A binder for this site on an L,D-transpeptidase from Clostridia had to deal with greasy and charged groups at close quarters. The target's Val90, Leu93 and Leu100 lay in helices beside acidic Glu96, while a loop carried basic Lys102 and Arg103 just ahead of two prolines and Trp106. Every structure and outcome here came from prediction, not measurement, and real binding may differ.

Target sequence: MSAGILIEKSVRMLTAEDRQGKVLLRCRIALGKQPEGHKRREGDGRTPEGNYYICLKRKEGRFGPALGLSYPSAGDAAGACRDGRLDPSVLPLFEEADRLRKRPPWGTSLGGEIYLHGGGSEQDWTAGCIALNDDDMAVLFELCDVGDRVRIIP

Starting design, a 66-residue minibinder: RRRIRLTRRQRRVRRALEREYERNGRFSDRMVGAFYDSFEDEPNPEEYLRLILEFLERVRRRFRRR

A model of the two together, with the target as the first chain:
């Protein structure tokens, strides 16, 4: 199945919709320990903001099923270069990954491994991932495919 | 699907990235860029991008950092 995902950080809500705009899931989420602001680097505890896509599905992870997001995007990398936070020599790799709709480089100074996963949504507890209650995550996992769009707004 | 054989230079950069990740828990941005640039003569970006990304993922999984 295919779904569009909207994550509203300020209200800690995730909405998944089909192509016709029908709401398939709306549920609470938890964010990173530093819940305000766009993620700028590995270790900052922030959850990204922007337009992403699901770049991998893992049936079994540390917190059960998980969906990997395409953070850092080409836009994130370009912004980091402008701010002097990323070596410009690596920017083409991010741009190419985005153009081909592949998983971006993870493990650079910008971090990576931002997942939608289970483990609970009562409080912001992650290092930047987006956590759902387990039952909600099980539903979301079945609704989504690699390539599905994920928009994350403040 | 076409297989890319790594040159001596590419293998050297690959080994350095692996050791750096093991030591520091992350990749040097400059060295990732250098590894990517070492494929400048390869005609199929989809193929070498996949190779690079799979390598980085294997290293991260082996040494797991957040």
């Amino acid at each position: 199945m295919s779904a569009g995902i909207l994550i509203e950080k300020s209200v800690r809500m995730l909405t998944a919709e089909d192509r016709q705009g029908k709401v398939l899931l709306r549920c609470r989420i938890a964010l990173g320990k530093q819940p305000e602001g766009h993620k700028r680097r590995e270790g900052d505890g922030r959850t990204p903001e922007g337009n992403y896509y699901i770049c991998l599905k893992r049936k079994e992870g540390r917190f059960g099923p998980a969906l990997g997001l395409s953070y850092p995007s080409a836009g994130d990398a370009a912004g980091a270069c402008r701010d002097g936070r990323l070596d410009p020599s690596v920017l083409p790799l991010f741009e190419e990954a985005d153009r081909l709709r592949k998983r971006p480089p993870w493990g650079t100074s910008l971090g990576g491994e931002i997942y939608l996963h289970g483990g609970g949504s009562e409080q912001d507890w992650t290092a930047g991932c987006i956590a759902l209650n387990d039952d909600d995550m099980a539903v979301l996992f079945e609704l989504c495919d690699v390539g599905d769009r994920v928009r994350i707004i403040p | 699907r076409r297989r890319i054989r790594l040159t001596r230079r590419q293998r050297r950069v690959r080994r350095a990235l692996e050791r750096e990740y093991e030591r520091n828990g992350r990749f040097s941005d400059r060295m990732v860029g250098a590894f990517y640039d070492s494929f400048e003569d390869e005609p199929n970006p989809e193929e070498y991008l996949r190779l690079i990304l799979e390598f980085l993922e294997r290293v991260r999984r082996r040494f797991r950092r957040r």

The binder faced the site mainly with its second and third helices. Each round altered the best design so far, called the reference. Substitutions always refer to the binder.

Round 1 combined p.Tyr36Arg, p.Pro45Tyr, p.Glu57Arg and p.Arg61Leu. Tyr36 had rested on the target's Pro92 and Leu93, Pro45 had grazed Glu96 and Arg99, and Glu57 had formed a salt bridge with Arg103, which Arg61 also approached. In predicted binding, the advantage went to the reference. The variant could not be placed reliably. Turning an attraction to Arg103 into a repulsion was one plausible cause.

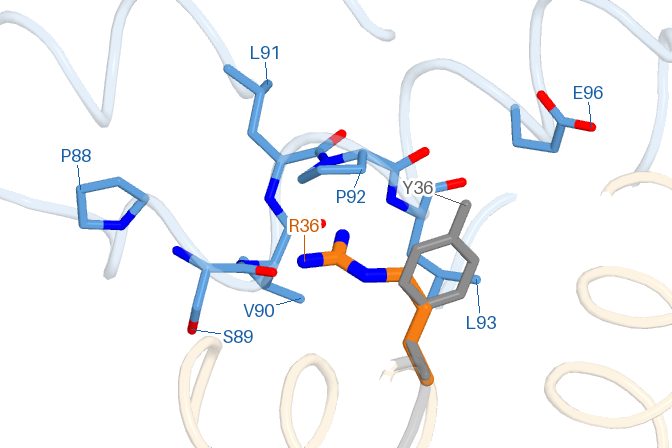
The p.Tyr36Arg substitution overlaid on the earlier pose near target Pro92, Leu93 and Glu96, with the old side chain gray, the new one orange and target residues blue. Dashes in these pictures mark polar contacts in a single prediction; some don't hold up in repeat predictions, and the text doesn't count them.

Round 2 tested p.Arg30Tyr alone, in helix 2, where the arginine had brushed the target's Asp87 and Ser89. The predicted effect on binding was detrimental, and no dependable pose emerged. Such light contact explained little, though a positive charge near Asp87 may have been useful.

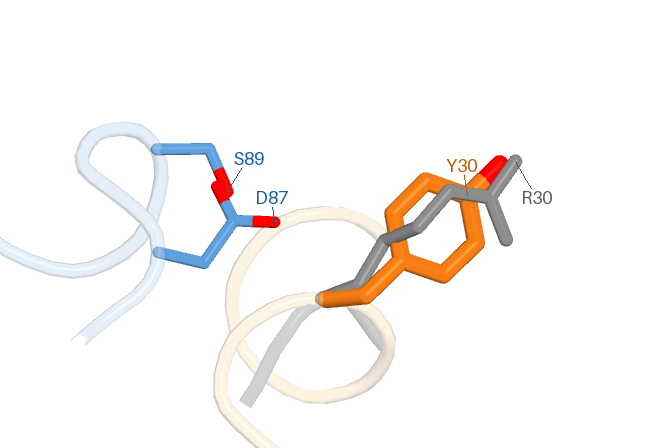
The p.Arg30Tyr substitution overlaid on the earlier pose beside target Asp87 and Ser89.

Round 3 brought p.Val32Tyr, p.Leu49His, p.Glu57Asp and p.Arg61Trp. Val32 had touched the target's Val90, and Leu49 had nestled among Leu93, Glu96, Ala97 and Leu100; positions 57 and 61 faced Arg103. Under this variant, interaction was predicted to be disfavored. Its position was uncertain, but a polar histidine may have suited the largely nonpolar patch poorly.

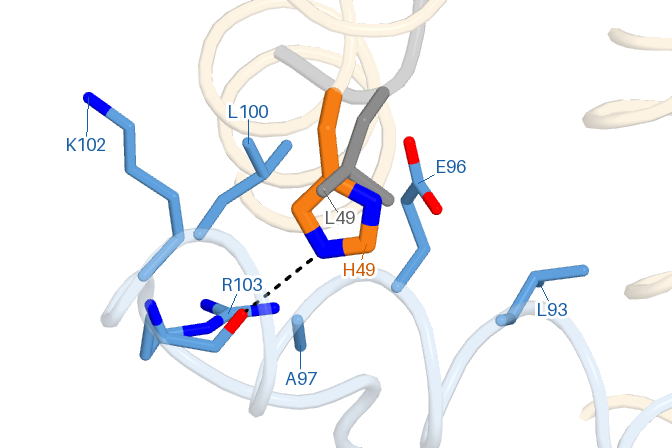
The p.Leu49His substitution near target Leu93, Glu96, Ala97 and Leu100.

Round 4 made one change in helix 3, p.Arg50Glu, where the arginine had sat close to the target's Lys102. When introduced, it greatly improved predicted binding. Glu50 formed a salt bridge with Lys102, so the likely reason was that repulsion had become attraction. Elsewhere, the binder's Arg30 settled against Asp87 and Leu49 let go of Leu93. This variant became the reference.

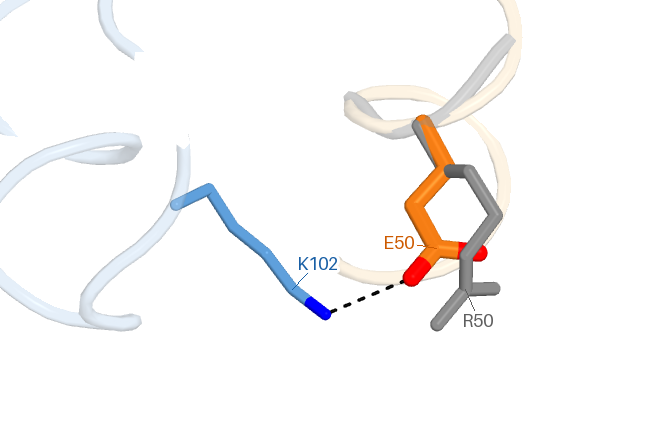
The p.Arg50Glu substitution beside target Lys102.

Round 5 joined p.Arg26Thr, p.Gly33Asp, p.Leu49Phe and p.Leu53Ile. Arg26 had leaned on the target's Thr108, Gly33 had skimmed Ser89 and Val90, Leu49 had met Glu96, Ala97, Leu100 and Lys102, and Leu53 had covered Pro105. With these in place, the binder was predicted to underperform the reference badly. No convincing pose appeared; extra bulk at 49 or a charge beside Val90 could have contributed.

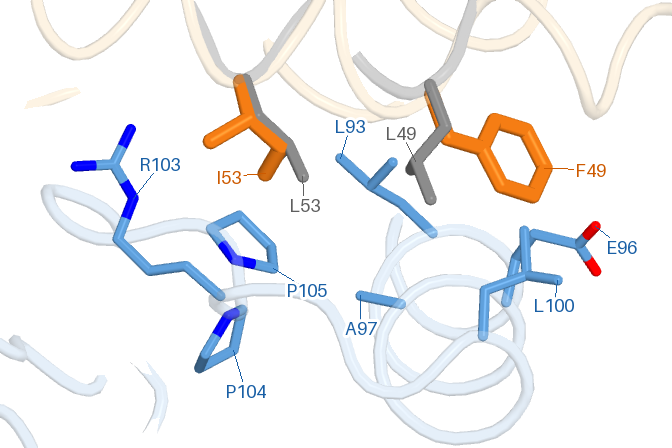
The p.Leu53Ile and p.Leu49Phe substitutions overlaid on the earlier pose near target Leu93, Leu100 and Pro105.

Round 6 paired p.Leu49Glu with p.Arg64Lys. Leu49 had packed against the target's helix, and Arg64, near the binder's end, had bridged to Glu113. The predicted advantage lay heavily with the reference. The binder adopted a different pose, with Glu49 forming a salt bridge and a backbone hydrogen bond with Arg103, and Lys64 holding no lasting contact. The new bridge apparently could not repay the loss of the old arrangement.

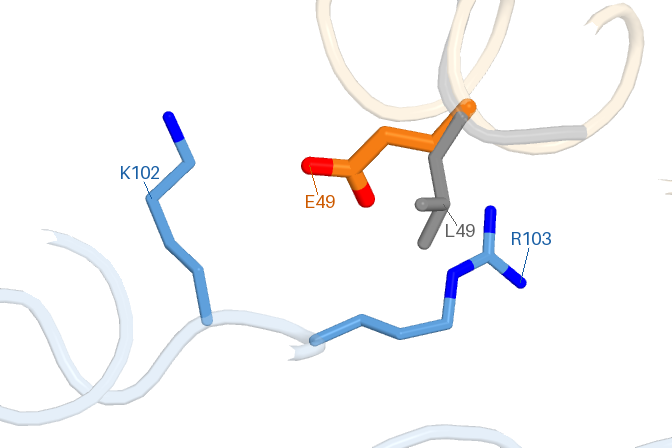
The p.Leu49Glu substitution near target Lys102 and Arg103, with the old binder overlaid on the new pose.

Round 7 introduced p.Arg30His, p.Gly33Leu, p.Leu49Trp and p.Leu53Trp. The old residues had lain against the target's Asp87, the Ser89–Val90 pair, the Leu100 patch and Pro105, respectively. The computed effect on binding was strongly detrimental. The pose was unresolved, perhaps because three enlarged side chains crowded the interface.

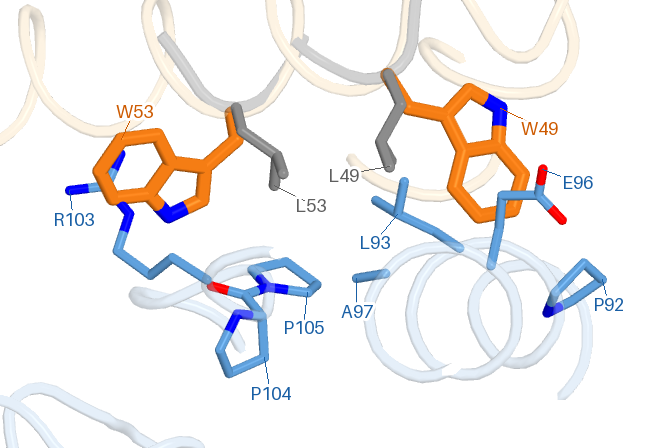
The p.Leu49Trp and p.Leu53Trp substitutions overlaid on the earlier pose near target Leu93, Ala97 and Pro105.

Round 8 comprised p.Leu49Lys, p.Leu53Met, p.Arg60Ala and p.Arg64Tyr. The leucines had packed around the target's Leu100 and Pro105, both arginines had paired with Glu113, and Arg60 had also touched Trp106. Interaction was expected to be strongly disfavored, and no trustworthy pose was found. Removing both partners of Glu113 was a possible cause, as was putting lysine near Lys102.

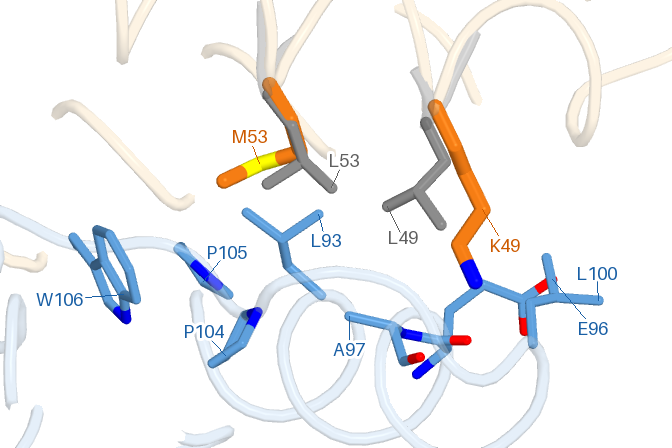
The p.Leu53Met and p.Leu49Lys substitutions overlaid on the earlier pose near target Leu100, Pro105 and Trp106.

Round 9 coupled p.Glu57Asp with p.Arg61Glu. Glu57 had bridged to the target's Arg103, while Arg61 by now had no stable partner. Together they markedly improved predicted binding. Asp57 kept the bridge, Glu61 grazed the target's Arg58, and the binder's Glu50 and Leu53 both gained contact with Arg103. A more negative helix probably suited this basic surface, although neither substitution was tested alone. Both were carried forward.

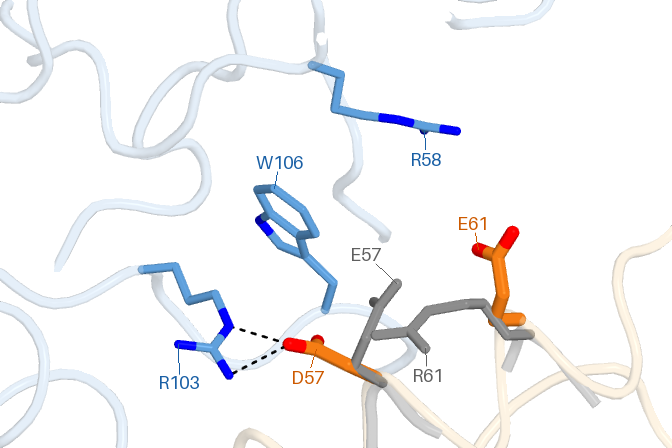
The p.Glu57Asp and p.Arg61Glu substitutions near target Arg58, Arg103 and Trp106.

Round 10 tried p.Leu53Ala and p.Arg64His. Leu53 had touched the target's Arg103 and Pro105, and Arg64 had paired with Glu113 while lying near Arg58. With both in place, the binder roughly matched the reference in predicted binding. Ala53 retained only Arg103, His64 had no regular partner, and some packing on Ala97, Leu100 and Thr108 disappeared. New hydrogen bonds, from the binder's Asp29 to the Asp87 backbone and Tyr36 to Glu96, may have compensated. The reference was kept.

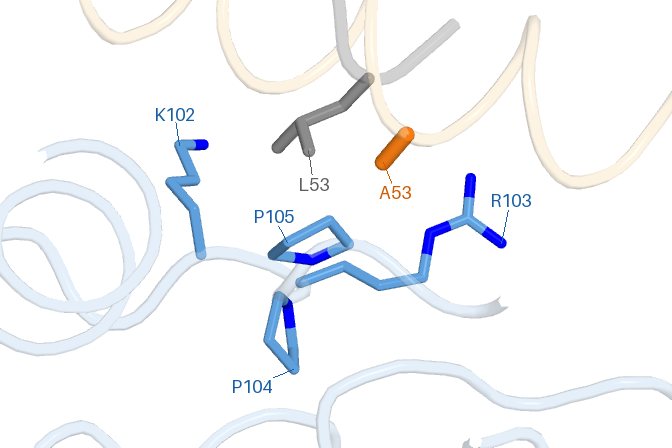
The p.Leu53Ala substitution near target Arg103, Pro104 and Pro105.

Round 11 grouped p.Gly33Asp, p.Glu46Arg, p.Glu54Asp and p.Asp57Phe. Gly33 had sat by the target's Ser89 and Val90, Glu46 had rested on Leu100, Glu54 had brushed Arg103, and Asp57 had bridged to it. The reference had a large predicted advantage. The variant found no reliable placement, possibly because it gave up that bridge and added positive charge near the basic loop.

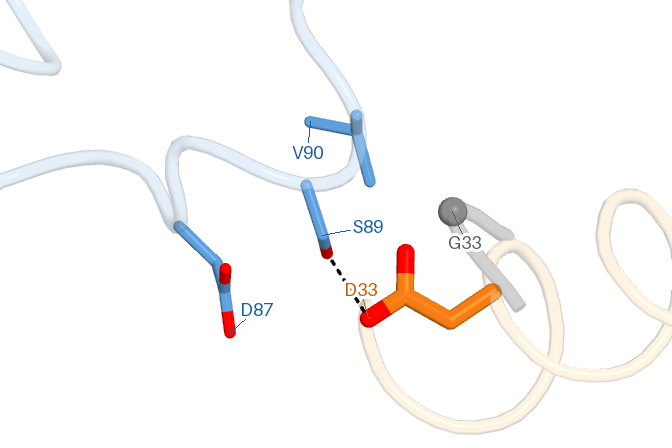
The p.Gly33Asp substitution near target Asp87, Ser89 and Val90.

Round 12 contained p.Arg26Tyr, p.Asp29Asn, p.Leu49Phe and p.Glu54Arg. Arg26 had touched the target's Thr108 and Ser109, and Asp29 had packed on Leu86 and hydrogen-bonded to both the side chain and backbone of Ser109. Leu49 had adjoined Leu100, and Glu54 had edged toward Arg103. The modelled effect on binding was severely detrimental, leaving the pose in doubt. Asparagine may have been a poorer acceptor for Ser109, and Arg54 may have repelled Arg103.

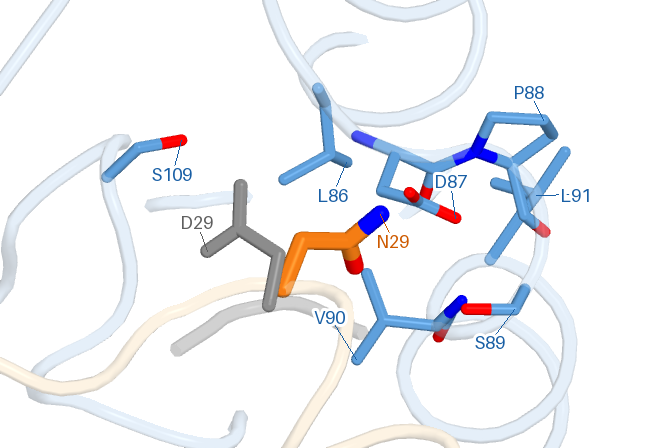
The p.Asp29Asn substitution overlaid on the earlier pose near target Leu86, Asp87 and Ser109.

Round 13 put together p.Phe27Trp, p.Asp29Asn, p.Val32Gly and p.Glu54Gln. Phe27 had packed on the target's Gly107 and shared a backbone hydrogen bond with it; the other three had met Ser109, Val90 and, faintly, Arg103. Interaction was predicted to be heavily disfavored. No firm pose resulted. Glycine at 32 would remove the packing on Val90 and might loosen helix 2, but the blame could not be assigned.

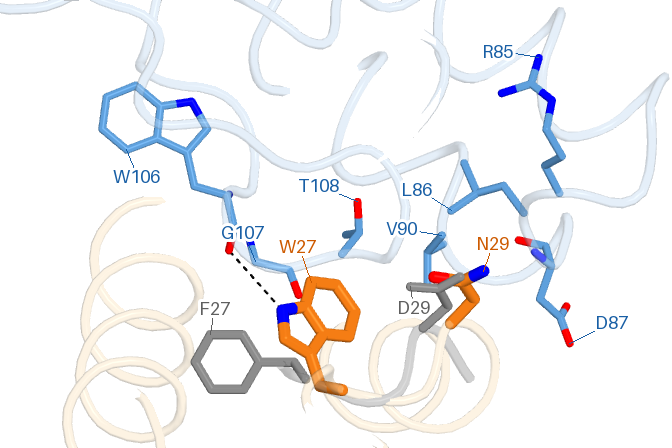
The p.Asp29Asn and p.Phe27Trp substitutions near target Leu86, Asp87 and Gly107.

Round 14 made p.Glu46Pro and p.Leu53Arg, replacing residues that had lain on the target's Leu100 and on Arg103 and Pro105, respectively. The pair sharply impaired predicted binding, and the binder could not be positioned with confidence. Proline may have distorted helix 3, while arginine would have brought a like charge to Arg103.

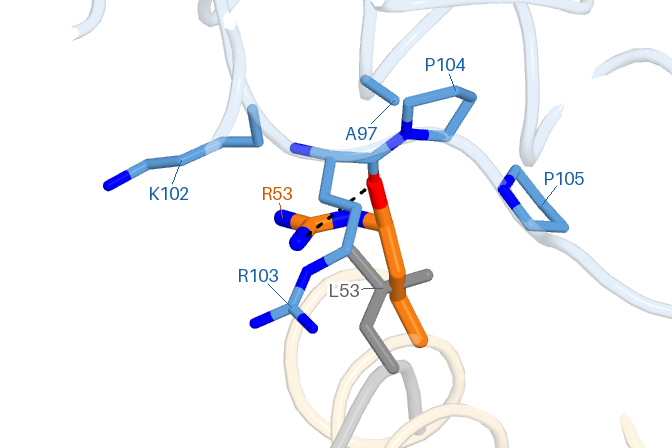
The p.Leu53Arg substitution near target Lys102, Arg103 and Pro105.

Round 15 combined p.Gly33Ala, p.Leu51Glu, p.Leu53Met and p.Glu54Asp. Gly33 had scarcely reached the target's Ser89 and Val90, Leu51 had no steady contact, Leu53 had met Arg103 and Pro105, and Glu54 had only brushed Arg103. With these in place, the binder was predicted to outperform the reference. Ala33 packed on Ser89 and Val90, flexible Met53 extended its contacts to Leu93 and Pro104, and Asp54 bridged to Arg103; Glu51 stayed clear of the target. The binder's Asp29 gained Asp87 and Val90, while some packing on Ala97, Leu100 and Thr108 was lost. Closer fit and charge pairing probably helped, with no single substitution isolated. All four entered the reference.

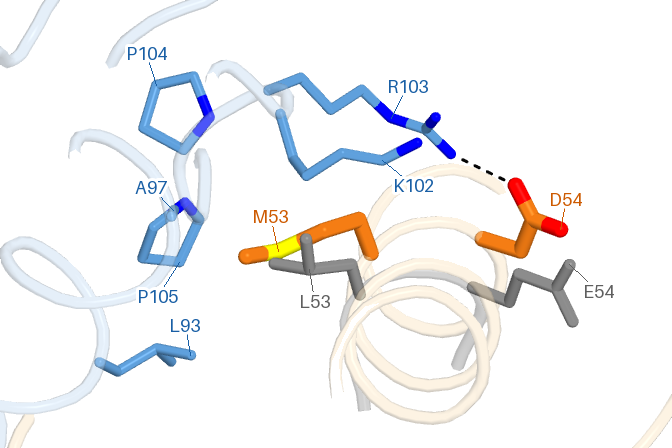
The p.Leu53Met and p.Glu54Asp substitutions near target Leu93, Arg103, Pro104 and Pro105.

Round 16 applied p.Arg30Ser, p.Pro45Phe, p.Met53Glu and p.Asp57Trp. Arg30 had touched the target's Asp87, Pro45 had met Leu100, Met53 had spanned Leu93 and the proline-rich loop, and Asp57 had paired with Arg103. Predicted binding favored the reference by a wide margin. There was no credible pose, perhaps because a charge replaced nonpolar packing while a salt bridge vanished.

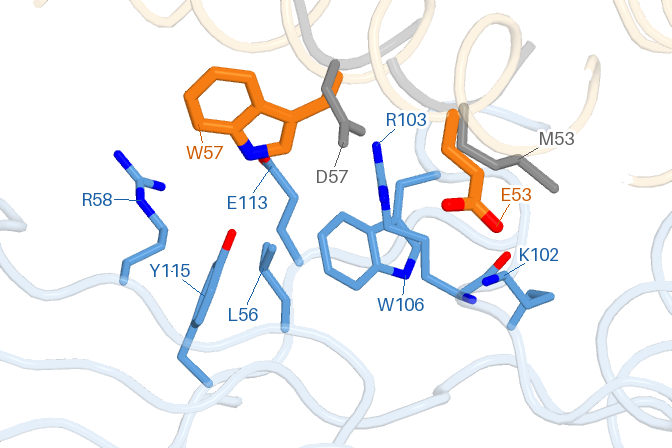
The p.Met53Glu and p.Asp57Trp substitutions overlaid on the earlier pose near target Arg58, Arg103 and Trp106.

The best design overall was the round 15 variant, which also carried the substitutions from rounds 4 and 9. Its interface was modelled confidently, and its predicted binding was far better than the starting design's.

Final sequence: RRRIRLTRRQRRVRRALEREYERNGRFSDRMVAAFYDSFEDEPNPEEYLEEIMDFLDRVRERFRRR

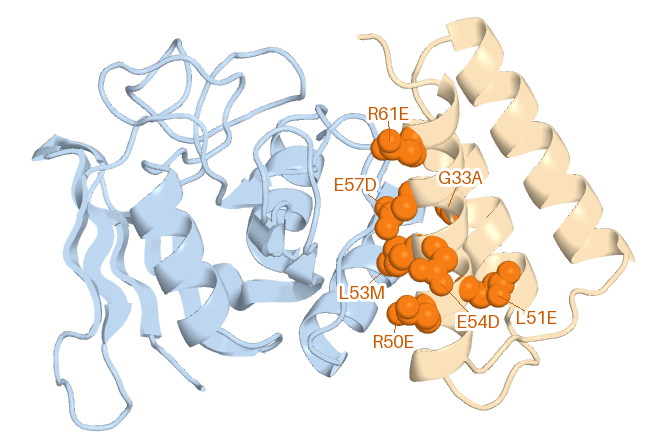
The final complex, with the target pale blue, the binder pale orange and side chains differing from the start as orange spheres.

Above all, the predictions favored acidic side chains facing the target's basic loop. Charge reversal at binder position 50 was the only gain traced to one substitution, and Glu50, Asp54 and Asp57 ultimately all paired with Arg103. The preference was local: binder Arg60 and Arg64 paired with the target's Glu113, though Arg64 seemed dispensable in round 10.

The favored design also placed modest nonpolar residues on the helical surface and prolines: Val32 and Ala33 on Val90, Leu49 by Glu96, and Met53 between Leu93 and Pro105. It retained Phe27 on Gly107, Asp29 on Ser109, Arg30 by Asp87 and Tyr36 over Pro92 and Leu93. The predictions argued against positive charge facing Lys102 or Arg103 and, less directly since those changes came in groups, against charged or large aromatic residues at 49 and 53, bulky or charged ones at 33, and losing the acid at 57.